# A minibinder against a Simiduia AMP-dependent synthetase and ligase

The surface this binder covers combines an exposed strand, a neighboring helix with hydrophobic side chains, and the loops around them. It belongs to an AMP-dependent synthetase and ligase from Simiduia, and the sequence used may be just one domain of that protein. The 89-residue minibinder meets it with its third strand, its second helix and its N-terminal loop.

Target sequence: MADKPLMPRIELQDGPASDVCRLRLRIEDDLFWFDGHFPDTPILPGVVQMNWARQLGFALWPECEWIRRASNLEVVKFQQVVRPGDSVELVLTLERDRQRLGFAYSAGEKHYSSGRLVVVA

Starting binder: LDLGRSGLLLVIYRRRGDGPDLYYVFYAGDAEPVPRRRPGLTEAEARAEFARIVRRFPGATEVWVVVVDEDSDLAQVELQFEAAVRALR

All structures here are computed, so read every effect on binding as a prediction rather than a measurement. Each step makes one replacement in the reference, meaning the best design so far.

## The second helix and the paired strand

Step 1 changes Q to N at position 80, in the binder's second helix. The glutamine hydrogen-bonds to the backbone of target G46 and packs against G46 and F78. The replacement is expected to reduce affinity sharply, and the starting design remains the reference. No reliable binding arrangement emerges. Asparagine keeps the amide but is one methylene shorter, so it probably cannot reach the same backbone.

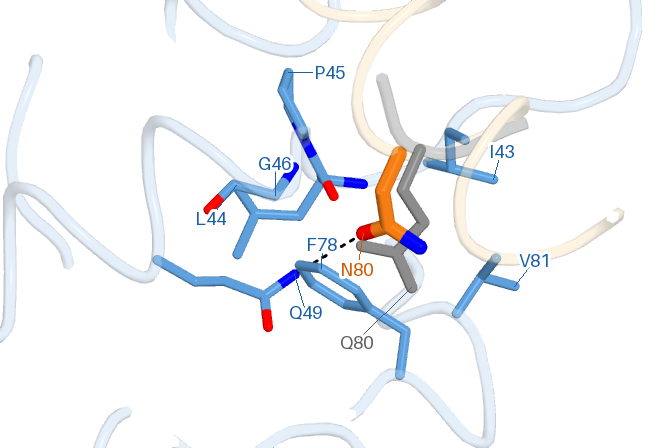
Q to N at position 80 near target G46 and F78, with the old side chain gray, the new one orange and the target's residues blue. Dashes in these pictures mark polar contacts in a single prediction; only those that persist from model to model count as bonds in the text.

Step 2 tries V to A at position 65, in the third strand, where the binder's backbone pairs with target S71 and L73. Alanine is expected to reduce affinity and is dropped. The pairing survives, and binder A83 even gains contact with target H37, so the contacts do not explain the loss. Valine favors a strand conformation more than alanine does, which may matter here.

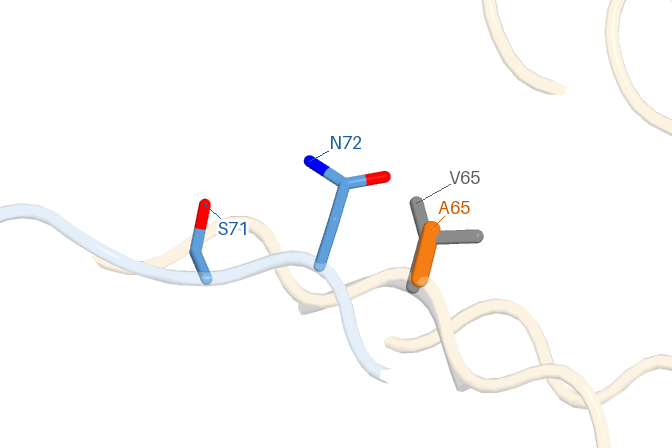
V to A at position 65, beside target S71 and N72.

Next door, step 3 makes the replacement V to L at position 66. This valine packs against target M50, L73 and V76. A large reduction in affinity is expected, so valine stays. The variant cannot be placed on the target with confidence. Leucine is also hydrophobic, but it is longer and branches farther from the backbone, and it may overfill the space.

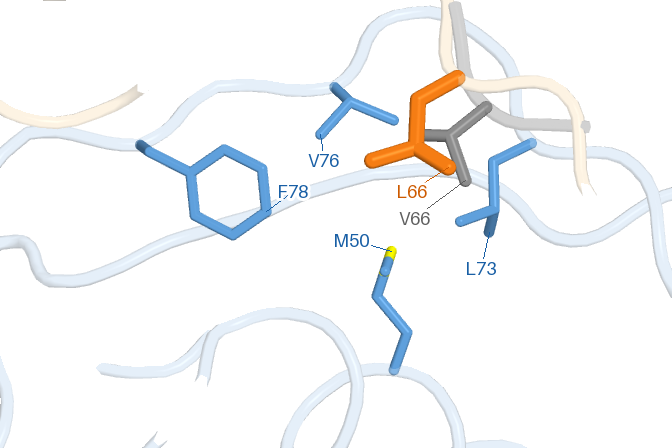
V to L at position 66, among target M50, L73, V76 and F78.

## Along the target's exposed strand

Step 4 turns to the binder's first helix, with R to N at position 47. The arginine only grazes target N72. The change is expected to reduce affinity greatly and is not kept. The model finds no dependable complex, which so faint a contact hardly explains. Asparagine is a poorer helix former than arginine, so the cause may lie in the binder's own fold.

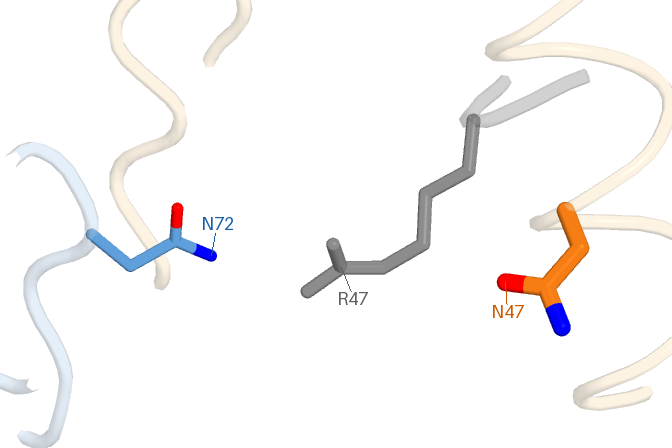
R to N at position 47, with target N72.

In step 5 the replacement is V to M at position 67, a third-strand residue whose backbone hydrogen-bonds with target L73 and V76. Affinity is expected to stay about the same, and the reference is unchanged. Methionine keeps the pairing, extends it to target V75 and rests against E74. That side-chain contact with a charged residue probably buries too little hydrophobic surface to matter.

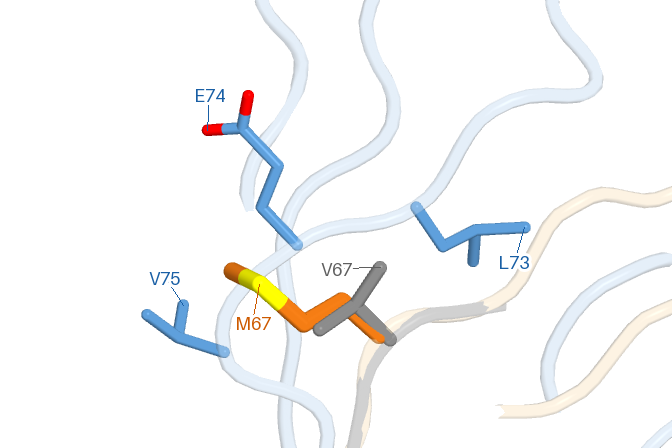
V to M at position 67, alongside target L73, E74 and V75.

## The N-terminal loop

Step 6 changes L to E at position 1, where the binder's backbone hydrogen-bonds to target N51. Glutamate is expected to reduce affinity severely, so leucine is retained. The binding mode becomes uncertain. Any side chain could in principle keep a backbone bond, so the reason is unclear, though a charge may be poorly tolerated beside the hydrophobic residues nearby.

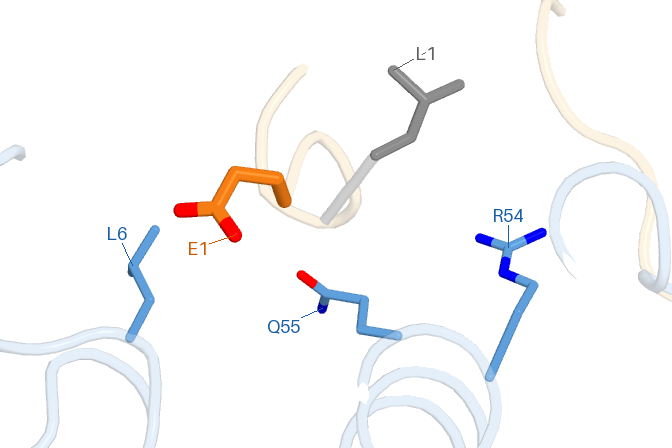
L to E at position 1, near target L6, R54 and Q55.

Step 7 introduces G to R at position 4, where glycine makes only marginal contact with target W33. This replacement is expected to enhance affinity, and the variant becomes the reference. Arginine packs against target L6 and F32. Elsewhere, binder W64, F81 and A87 gain contact with target V47, G46 and W33 respectively, while binder V63 loses its bond to S71 and A83 leaves F38. The likely benefit is that arginine's long aliphatic stem covers hydrophobic surface that glycine leaves bare, while its charged tip can stay in water.

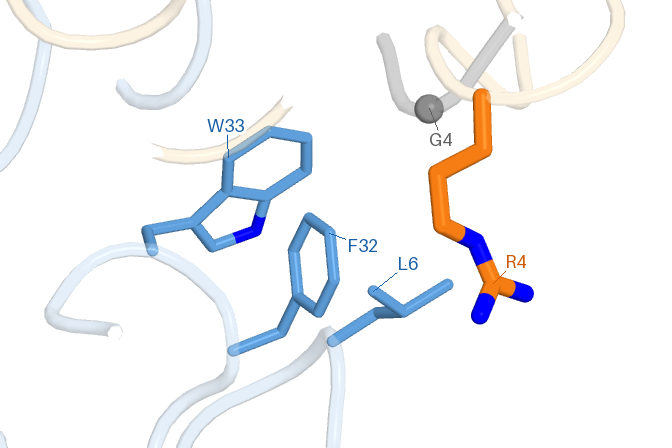
G to R at position 4, with target L6, F32 and W33.

## The third strand and the region around F78

Working from the design with R4, step 8 tests W to V at position 64. The tryptophan spans target V47, M50, N51, R54, S71 and L73. Expected affinity falls steeply, and the replacement is discarded. No trustworthy docking remains. The broad indole ring bridges the target's helix and strand, and a small valine probably leaves a gap between them.

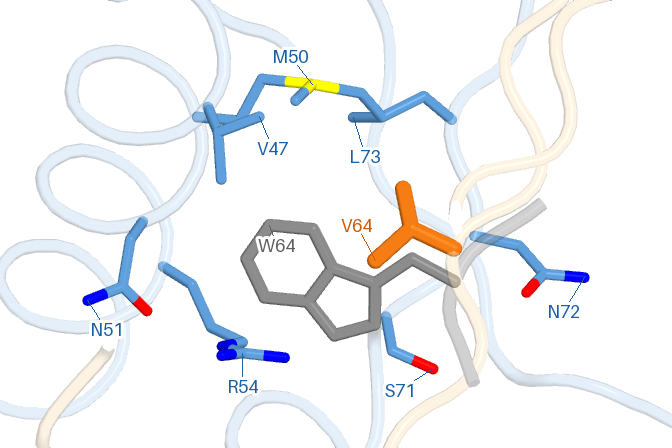
W to V at position 64, facing target V47, M50, N51, R54, S71 and L73.

Step 9 repeats V to A at position 65 in the current reference, where the backbone still pairs with target S71 and L73. This time the replacement is expected to reduce affinity greatly, and valine again stays. The pairing persists, but the second helix's contacts shift: binder L79 and A83 gain target F38, A84 gains V47, and F81 loses G46. These shifts give no clear cause, although a less stable strand would fit both alanine results.

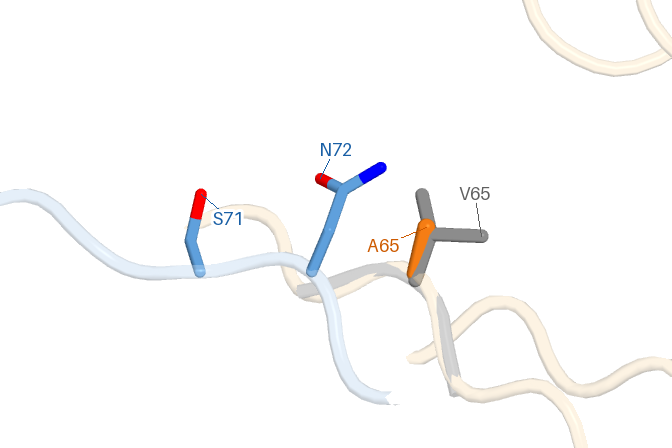
V to A at position 65, next to target S71 and N72.

Step 10 revisits Q to N at position 80. Here the glutamine hydrogen-bonds to target G46 through both its backbone and its side chain, and packs against F78. Once more a large reduction in affinity is expected, and the reference stands. The complex again lacks a well-defined geometry. Seeing this in both backgrounds supports the inference that the amide needs glutamine's full reach.

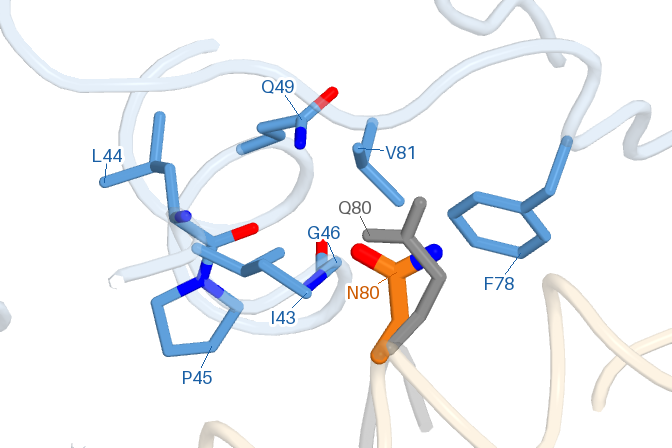
Q to N at position 80, beside target P45, G46, Q49 and F78.

Step 11 changes Q to S at position 76, also in the second helix. This glutamine lightly brushes target F78, Q79, Q80 and V81. Serine is expected to reduce affinity substantially and is set aside. It brushes only F78 and Q79. Binder D69 gains target V75 and binder S72 bonds to the backbones of V76 and F78, but binder F81 loses G46 and L88 loses W33. A shorter residue that is less suited to a helix may let this helix slip.

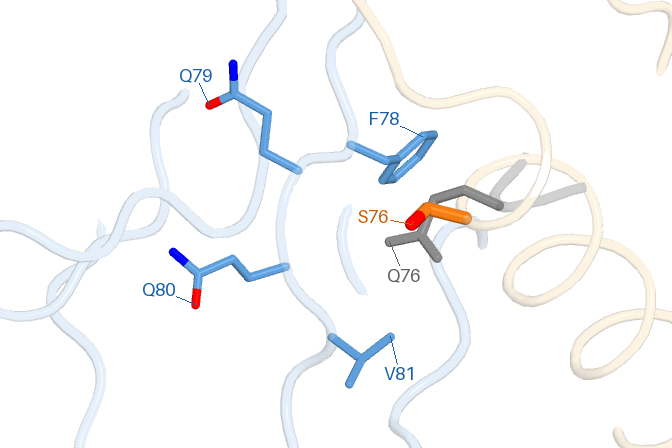
Q to S at position 76, near target F78, Q79, Q80 and V81.

Step 12 tries Q to T at position 76, starting from the same light contacts. It too is expected to reduce affinity, though less than serine, so glutamine remains. Threonine packs against target F78 and Q80, and binder V63, S72 and D73 gain hydrogen bonds to target S71, V76 and F78 respectively. Yet binder F81 and L88 lose the same contacts as with serine. The extra methyl group may recover some packing without restoring the helix's position.

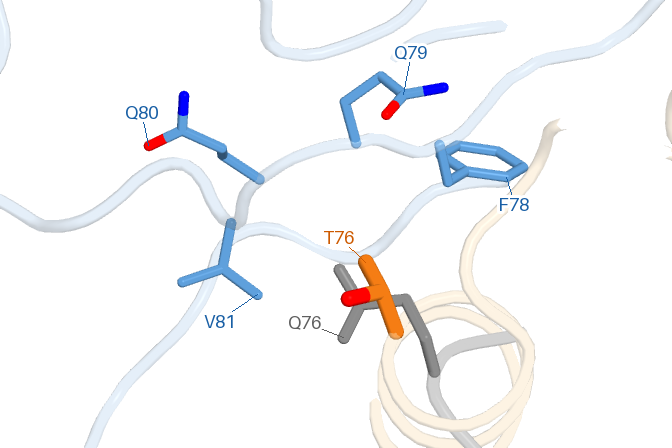
Q to T at position 76, with target F78, Q79, Q80 and V81.

## Beside W33 and E74

Step 13 returns to the N-terminal loop with L to M at position 3. Leucine packs against target W33 and V47. The replacement is expected to reduce affinity and is not carried forward. Methionine keeps V47 but loses W33, and binder W64 also loses V47, while binder D71 gains a salt bridge with target K77. Leucine's compact, branched shape probably fills this spot better than a flexible, unbranched chain.

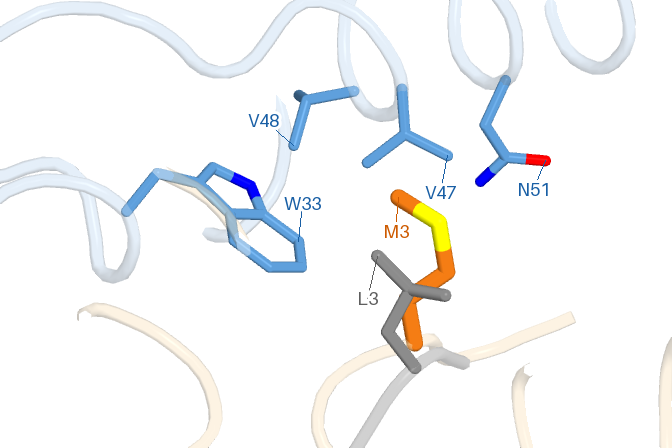
L to M at position 3, among target W33, V47, V48 and N51.

Step 14 makes the replacement V to D at position 67, whose backbone in the reference pairs with target L73, V75 and V76. Aspartate is expected to enhance affinity, so it joins R4 in a new reference. The pairing is identical and no side-chain contact appears, leaving the gain unexplained by the contacts. Together with the neutral methionine result, it suggests that this position does not depend on hydrophobic packing.

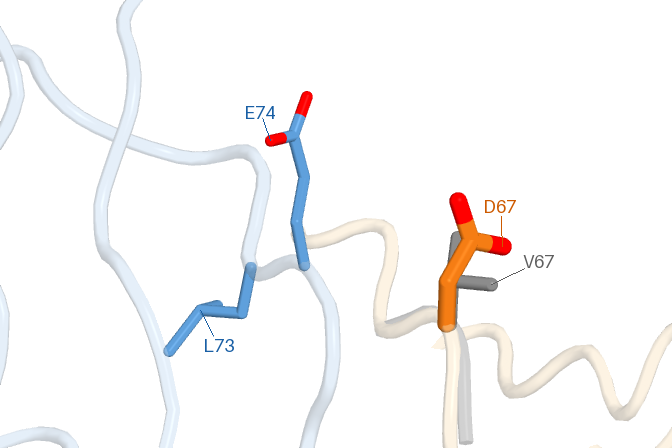
V to D at position 67, beside target L73 and E74.

## Loops outside the contact surface

Step 15 tests G to F at position 40, a binder loop residue with no lasting contact with the target. The change is expected to reduce affinity drastically, and glycine is kept. The model cannot settle on how the variant binds. Glycine allows backbone angles that phenylalanine strongly disfavors, so the loop may be distorted.

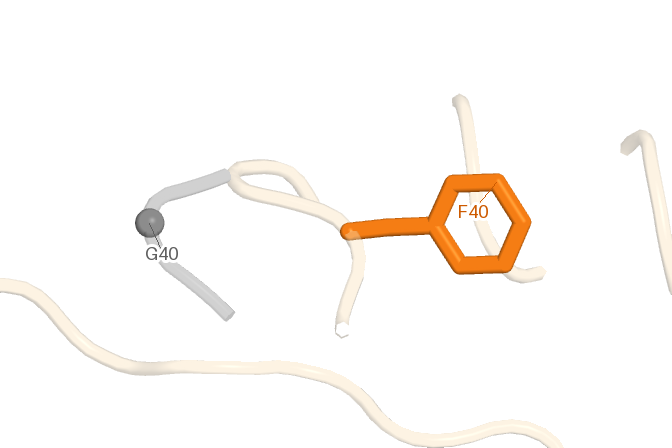
G to F at position 40, laid onto the earlier design's pose, with no target residue close enough to draw.

Step 16 changes A to E at position 31, in another loop that does not steadily touch the target. A large reduction in affinity is expected, leaving the reference as it is. The variant has no convincing bound orientation. Interface contacts offer no explanation, but a larger, charged side chain might disturb the binder's fold.

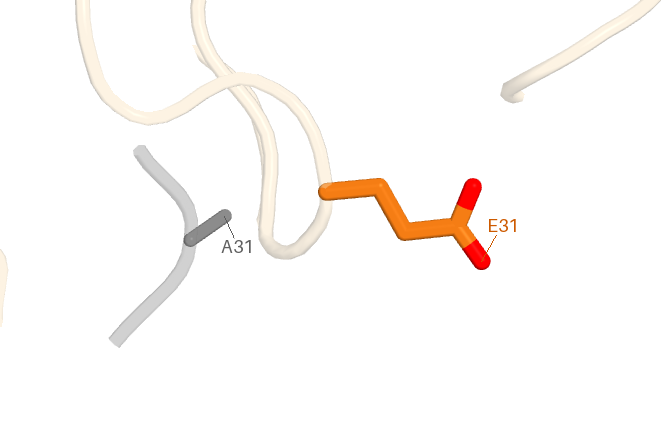
A to E at position 31, overlaid on the earlier design's pose, with no target residue near enough to show.

## The whole interface

The best design carries G to R at position 4 and V to D at position 67. Together they are expected to enhance affinity greatly over the starting binder, and the interface is modeled with confidence.

Final binder: LDLRRSGLLLVIYRRRGDGPDLYYVFYAGDAEPVPRRRPGLTEAEARAEFARIVRRFPGATEVWVVDVDEDSDLAQVELQFEAAVRALR

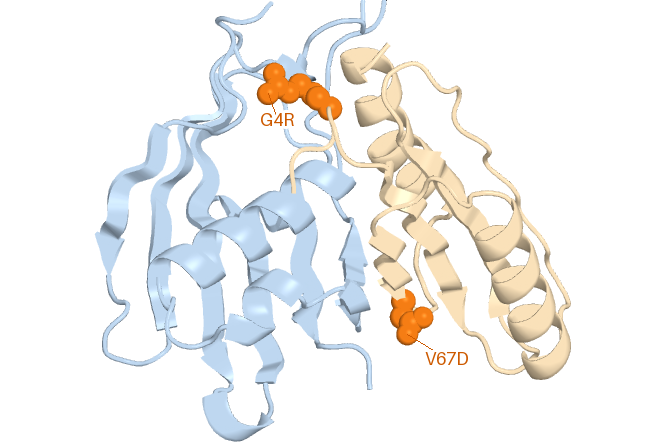
The final complex, with the target pale blue, the binder pale orange and the side chains that differ from the start as orange spheres.

The predictions favor a binder that pairs its backbone with the target's strand from S71 to V76 and covers the hydrophobic surface around V47 and M50. On the binder's strand, that means a broad aromatic at 64, a strand-forming valine at 65, a compact hydrophobic side chain at 66 and, among the residues tried, aspartate at 67. In the second helix, glutamine is favored at 80 for its reach to target G46, and also at 76. In the N-terminal loop, leucine at 3 covers target W33 and V47, and arginine at 4 extends the packing to L6 and F32. Binder F81 on the hydrophobic patch and the salt bridges from binder E62 and R86 to target R54 and D40 also take part, but no replacement tests them.

The same predictions argue against smaller side chains at binder positions 64, 65, 76 and 80, a longer one at 66, methionine at 3 and glutamate at 1. They also favor keeping binder A31, G40 and R47, which have little or no contact with the target but may support the fold that presents the interface.